An isoleucine, set in a loop between an asparagine and two glycines, is the landmark of this binding site. It belongs to a peptidase C1A papain C-terminal domain-containing protein from Protostomia, and a helical minibinder of 66 residues is modelled against it. All structures and binding effects here are computed, and none has been tested by experiment.

Target sequence: MITADVREGTYVKQPYGLICFQGQEIEMLKLLAQHGPIAVAVDATTWHNYIGGIIQFHCSSNINHAVQIVGYDLTGDVPYYIIRNSWGADFGDHGFIYIKYGENLCGLTVEVSHLNVTDYQ

Starting binder: ESDFERADREYAELFSYLAERFGRGRAKRIMRPWLVANRRYERNPTPETLAGIENVLRATRAEYVN

Predicted structure:
């Protein structure tokens, strides 16, 4: 990918591929494990009330915000995604929010894109 | 609705009330005992750890709502 080597405002941009993984969240985990953090769209309407813990209920899917899934934890009784938000270090758990895996909470499976754009679809 | 799902809804209602009355920063500090209890439940979901959440919510309501 060519970064902005600016010849008078000229540069090459490449499109994201948007993928829906609803019902296929295991494939999202494989993507994350193989290729690193992935960008997802979410419904963050209720996130201003989030102070920590795993979101397990009451998160609808009217997409309005973009975040990164940076990891997951399947070792406990409640498996969850580890998500980096952009609202500063005071948000949630040092800038992170945890969302239960498996139920498309916050609509996070619907508009998924790679940060790595080497595979154009 | 499960007992935990109801407790989670009660948390959301209580936090919203506290945030409106005291501001989000103070509401967050007031609800730190809930965060501790909730993490214990998430790591070990038992009737005892659920009761821990319910007790914190009850105590917090008693102090700040009534």
């Amino acid at each position: 990918m060519i970064t902005a080597d600016v010849r008078e405002g000229t540069y090459v941009k490449q499109p994201y591929g948007l993928i829906c993984f609803q019902g296929q969240e295991i494939e999202m985990l494989k993507l994350l494990a193989q290729h690193g953090p992935i960008a997802v769209a979410v419904d963050a309407t209720t996130w201003h009330n989030y102070i920590g813990g795993i979101i397990q209920f009451h998160c609808s899917s009217n997409i309005n915000h973009a975040v990164q899934i940076v990891g997951y934890d399947l070792t406990g009784d409640v498996p969850y995604y580890i998500i980096r938000n952009s609202w500063g270090a005071d948000f949630g758990d040092h800038g992170f929010i945890y969302i239960k895996y498996g139920e498309n909470l916050c609509g996070l499976t619907v508009e998924v894109s790679h940060l790595n754009v080497t595979d154009y679809q | 609705e499960s007992d935990f799902e109801r407790a989670d809804r009660e948390y959301a209602e209580l936090f919203s009330y506290l945030a409106e009355r005291f501001g989000r920063g103070r509401a967050k500090r007031i609800m730190r005992p809930w965060l501790v209890a909730n993490r214990r439940y998430e790591r070990n979901p038992t009737p005892e750890t659920l009761a821990g959440i319910e007790n914190v919510l009850r105590a917090t309501r008693a102090e700040y709502v009534n």

That isoleucine is the target's I51. The binder's first helix runs past target N49, I51 and F57. Its second helix lies along target I51 to I54, and the following loop reaches target D77. Each variant is built on the best design so far and compared with it.

Binder W34, in the second helix, rests against target I51. What does W34F, a smaller aromatic, do?

Prediction: The modelled interaction gets much weaker, and no reliable pose emerges. Phenylalanine may be too small to replace the indole, either against I51 or within the binder's own fold.

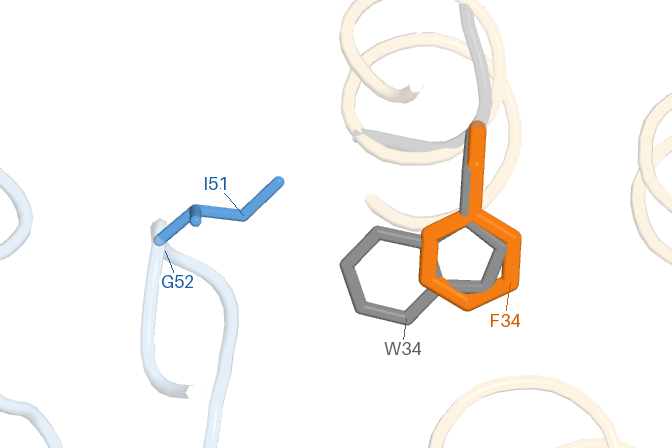
W34F overlaid on the earlier pose near target I51 and G52, with the old side chain gray, the new one orange and target residues blue. Only one of the repeated predictions is pictured each time, with dashes for its possible hydrogen bonds; the description keeps to bonds found in a majority of the models.

In the first helix, binder F15 touches target N49 and I51. What comes of adding a hydroxyl with F15Y?

Prediction: Computed binding goes up, and the edit is kept. Tyrosine meets the same residues, while binder L35 now also reaches I51. A small adjustment in packing may be responsible, as the hydroxyl shows no hydrogen bond to the target.

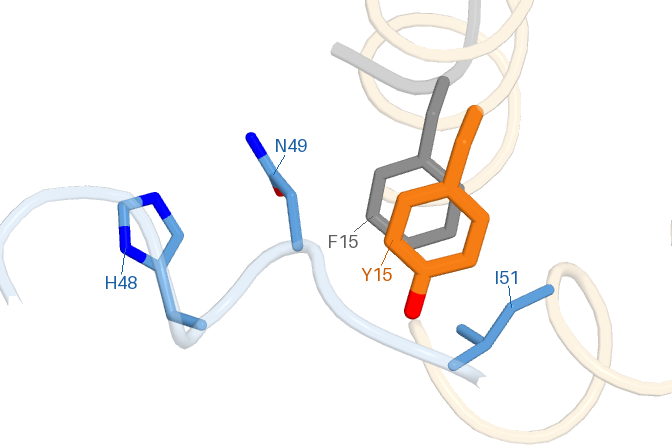
F15Y beside target H48, N49 and I51.

Binder K28 lies against target I51 and hydrogen-bonds to the backbone of target D90 and G92. How does K28H fare?

Prediction: It is expected to hurt badly, leaving the binder's placement uncertain. Lysine offers a greasy stem and a distant charged tip, and the shorter, mostly neutral histidine probably cannot do both jobs.

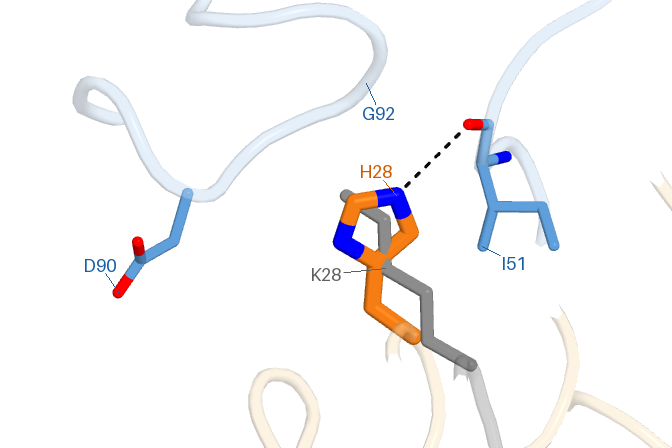
K28H with target I51, D90 and G92.

Late in the second helix, binder E42 covers target G53 and I54 and hydrogen-bonds to the I54 backbone. What happens with E42H?

Prediction: Binding is predicted to diminish sharply, with no dependable pose. A rigid ring may be unable to bring a hydrogen-bonding atom to where the carboxylate sits.

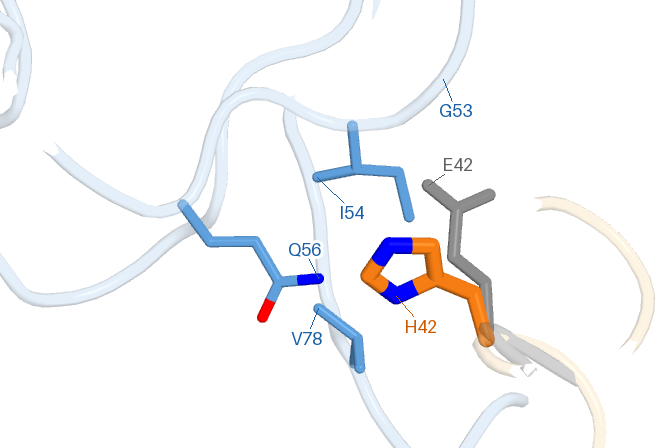
E42H superimposed on the earlier pose near target G53, I54, Q56 and V78.

And what about E42M, which puts a flexible, nonpolar chain in that same spot beside target G53 and I54?

Prediction: Here too computed binding falls steeply, and the model cannot settle on a pose. Methionine has roughly the reach but is a poor hydrogen-bond partner, suggesting that packing alone is insufficient here.

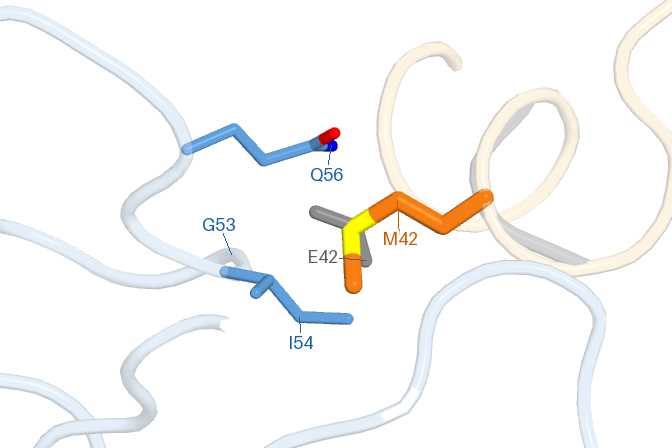
E42M overlaid on the earlier pose beside target G53, I54 and Q56.

Binder L35 sits on target I51 and G52. What is the effect of L35D, similar in shape but charged?

Prediction: The modelled interaction becomes far weaker, without a trustworthy pose. Pressing a carboxylate onto this patch would likely strip away its water and offer little in return.

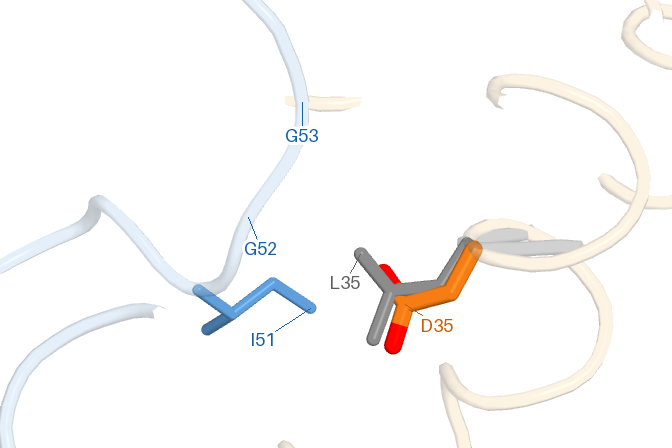
L35D placed on the earlier pose by target I51, G52 and G53.

Binder position 15, now tyrosine, contacts target N49 and I51. How does trading the ring for a branched chain, Y15I, turn out?

Prediction: The edit is expected to help and is carried forward. Isoleucine keeps both partners, and binder E5 gains target H58. However, binder Y11 loses its contact with I51 and its bond to the N49 backbone, and L35 slips off I51. A compact side chain may seat the helix better, though the contacts alone do not explain the gain.

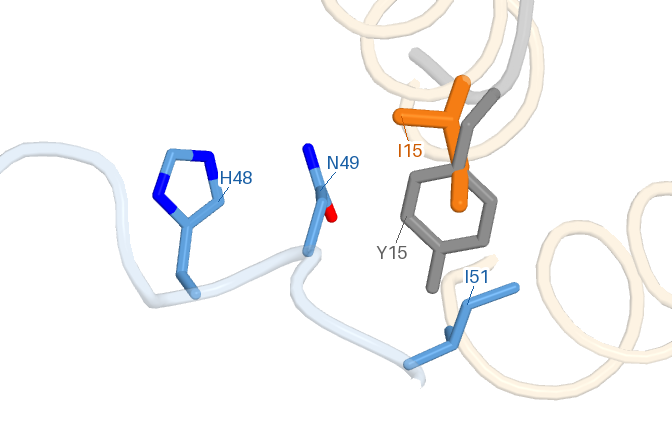
Y15I next to target H48, N49 and I51.

Binder R24 touches target H48 and bonds to its backbone, while E42 bonds to the backbone of target I54. What follows from R24Q/E42R?

Prediction: Computed binding drops a long way, and no pose is convincing. Reversing the charge at 42 is a plausible cause given the earlier edits there, but the shortening at 24 could contribute.

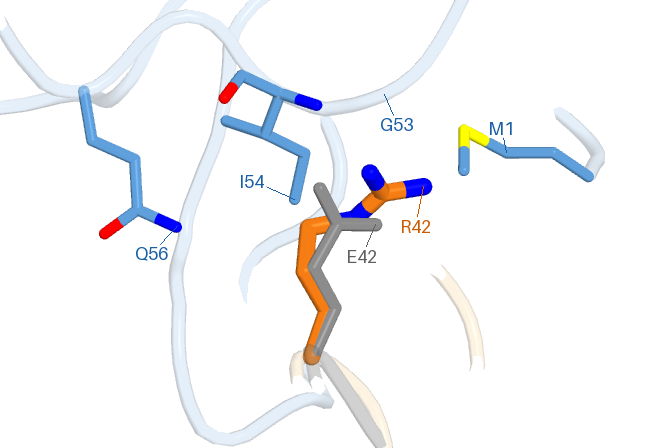
E42R, from R24Q/E42R, overlaid on the earlier pose near target M1, G53, I54 and Q56.

At opposite ends of the interface, binder F4 leans on target Q56 and F57, and binder P45 only grazes target D77. What does F4L/P45V bring?

Prediction: The pair is predicted to boost binding greatly, and both edits stay. L4 keeps only F57, while V45 packs against D77 and hydrogen-bonds to it through its own backbone. Binder E42 gains a backbone-to-backbone bond with D77, and binder M31 and L35 pick up I51. The E5 contact with H58 and the R24 bond to the H48 backbone are lost. Replacing proline frees a backbone NH, an attractive explanation, but neither edit is tested alone.

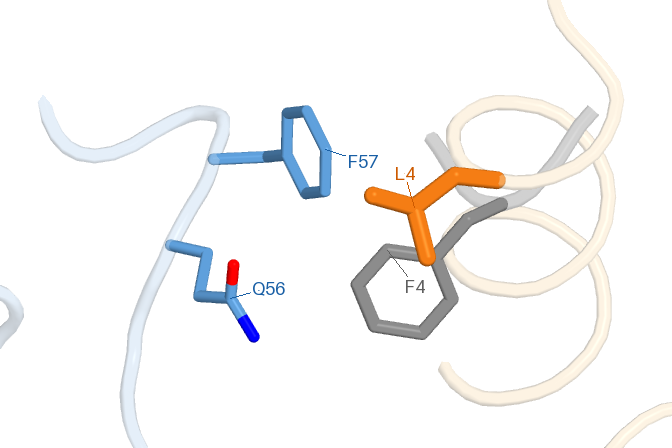
F4L, from F4L/P45V, beside target Q56 and F57.

Binder S16, in the first helix, just brushes target N49. What would the longer side chain of S16M do?

Prediction: The modelled interaction gets weaker, so serine stays. Methionine is still hardly in contact with N49, although binder R43 gains a hydrogen bond to target T75. The extra nonpolar surface seems to find nothing to cover, but the contacts give no clear cause for the loss.

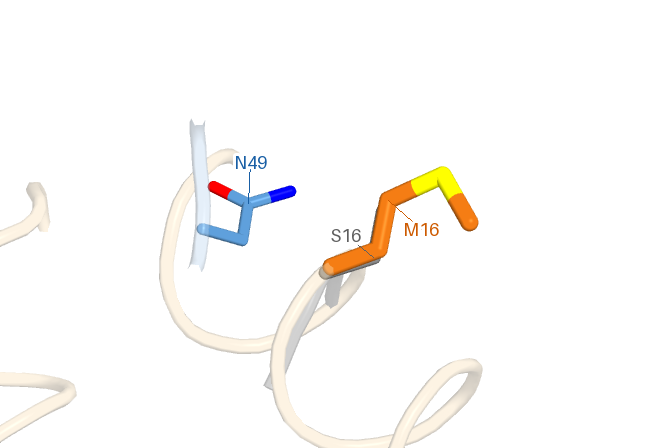
S16M near target N49.

Binder V45 rests on target D77 and bonds to it through the binder's backbone. What is the result of V45E?

Prediction: This edit is expected to hurt. Glutamate keeps the backbone bond and touches D77 and V78, and elsewhere binder R24 bonds to the H48 backbone and R43 to T75. Yet the new negative charge sits close to that of D77, and repulsion probably outweighs these gains.

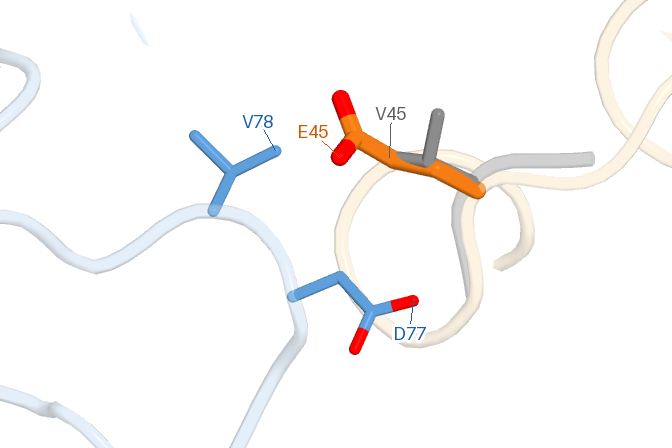
V45E alongside target D77 and V78.

Binder S16 skims target N49, and binder R24 both touches and hydrogen-bonds to target H48. Where does S16N/R24S lead?

Prediction: Computed binding goes down. N16 forms a hydrogen bond to N49, and binder R43 one to target T75, but S24 leaves H48 and only brushes N49. Losing arginine's reach may cost more than the new bonds return, though the two edits cannot be separated.

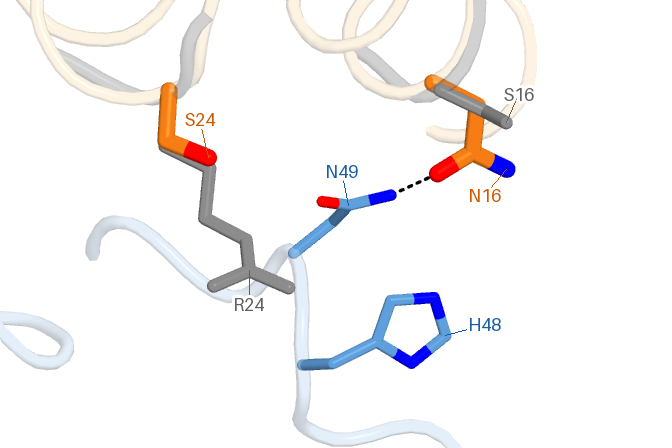
S16N/R24S with target H48 and N49.

With binder R24 still on target H48, and L35 on target I51 and G52, what do the conservative edits R24K/L35F do?

Prediction: They are predicted to diminish binding severely. K24 bonds to the H48 backbone but no longer packs against that residue. F35 keeps leucine's partners, and binder W34 gains G52. The ring may be too bulky, or lysine a poor substitute, but such similar contacts leave the size of the loss unexplained.

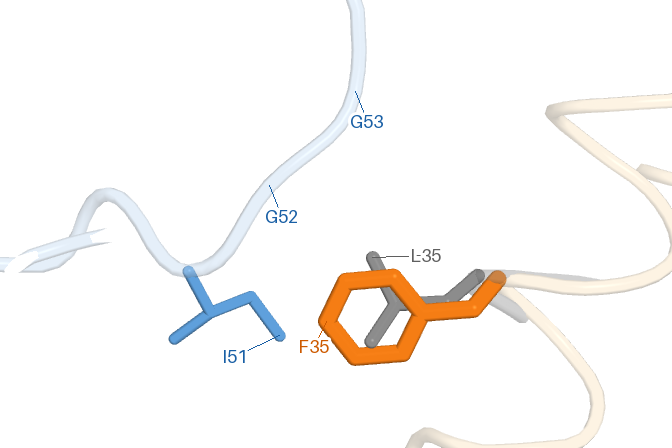
L35F, from R24K/L35F, against target I51, G52 and G53.

Binder E5 touches target F57. Binder E42 now contacts target G53, I54 and V78, with hydrogen bonds to the backbone of I54, D77 and V78. How does E5W/E42M compare?

Prediction: The modelled interaction is much weaker, and the binder finds no secure pose. E42M alone does the same in an earlier design, so it could account for this result, and little can be said about tryptophan at 5.

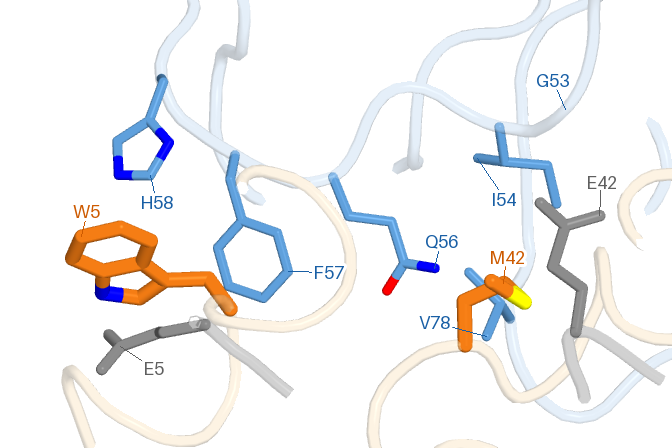
E5W/E42M overlaid on the earlier pose with target G53, I54, Q56, F57, H58 and V78.

Binder S16 remains at the fringe of target N49. What changes with an acid there, S16E?

Prediction: Computed binding is essentially unchanged, and the edit is not adopted. Glutamate also scarcely meets N49. Elsewhere, binder R39 forms a salt bridge with target D73 and a hydrogen bond to target Y80, to no net benefit. Position 16 probably faces mostly water, which would suit glutamate better than methionine.

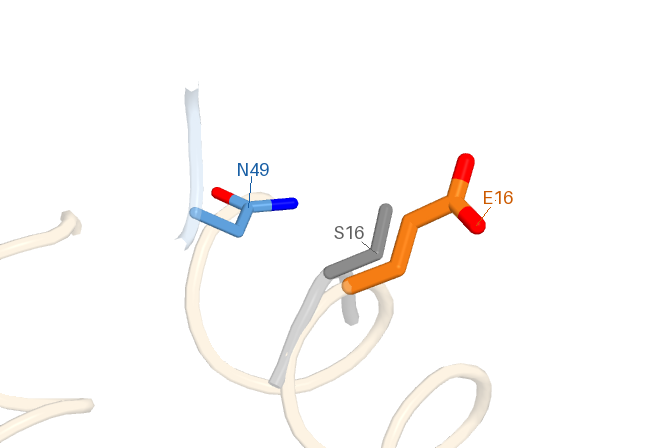
S16E beside target N49.

Binder M31 presses on target I51, and E42 holds its hydrogen bonds to target I54, D77 and V78. What happens when both shrink in M31V/E42S?

Prediction: The pair is expected to hurt greatly, and no credible pose remains. Serine probably falls short of the I54 backbone, and valine may fall short of I51. Either could be responsible.

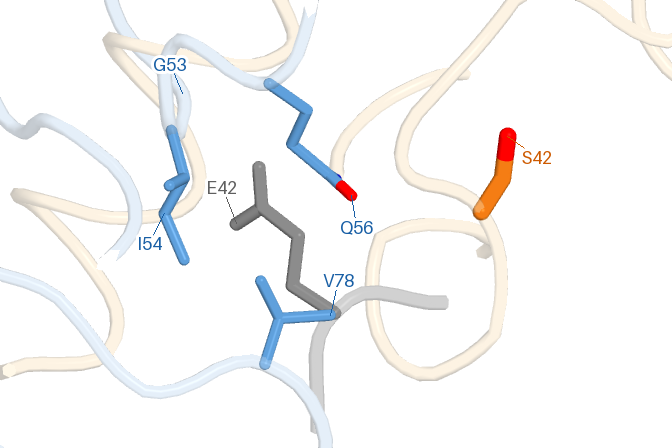
E42S, from M31V/E42S, superimposed on the earlier pose near target G53, I54, Q56 and V78.

Binder L4 sits against target F57, while binder N38, in the second helix, lightly touches target G53 and I54. What is the outcome of L4M/N38T?

Prediction: The modelled interaction gets stronger, and both edits are retained. M4 stays on F57, T38 brushes only G53, and binder R24 regains its bond to the backbone of target H48. Flexible methionine may fit the aromatic ring more comfortably, but neither edit can be credited separately.

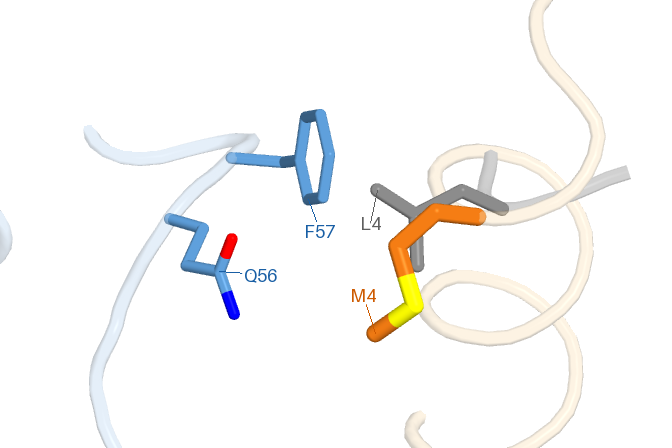
L4M, from L4M/N38T, next to target Q56 and F57.

This last variant is the best overall. It differs from the start by F4M/F15I/N38T/P45V, has a confidently modelled interface, and is predicted to bind far better.

Final binder: ESDMERADREYAELISYLAERFGRGRAKRIMRPWLVATRRYERNVTPETLAGIENVLRATRAEYVN

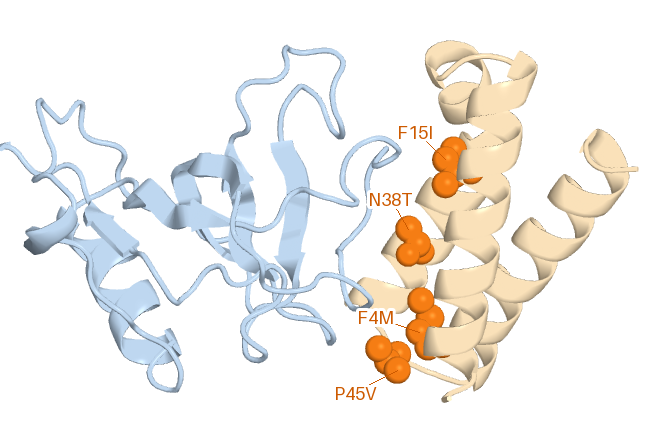
The final complex, with the target pale blue, the binder pale orange and side chains that differ from the start as orange spheres.

What, then, does this target want? The predictions favor a largely nonpolar collar around target I51, made of binder Y11, I15, M31, W34, L35 and the stem of K28. Within it, they prefer isoleucine to an aromatic at 15, tryptophan at 34, and leucine at 35. Target F57 is covered by binder E5, D8 and a nonpolar residue at 4, here methionine.

Around this packing, the predictions favor polar groups that reach the target's backbone: binder R24 to H48, K28 to G92, and above all E42 to I54. Every variant that replaces that glutamate loses a reliable pose. Beside target D77, they favor an uncharged residue at binder position 45, such as valine, with its backbone free to hydrogen-bond.

The modelled results argue against an acid at 35 or 45, histidine at 28, a smaller ring at 34, and methionine at 16. Variants that replace R24 also fare worse, though always with a second edit present. Added hydrogen bonds or salt bridges at the rim do not by themselves bring stronger predicted binding.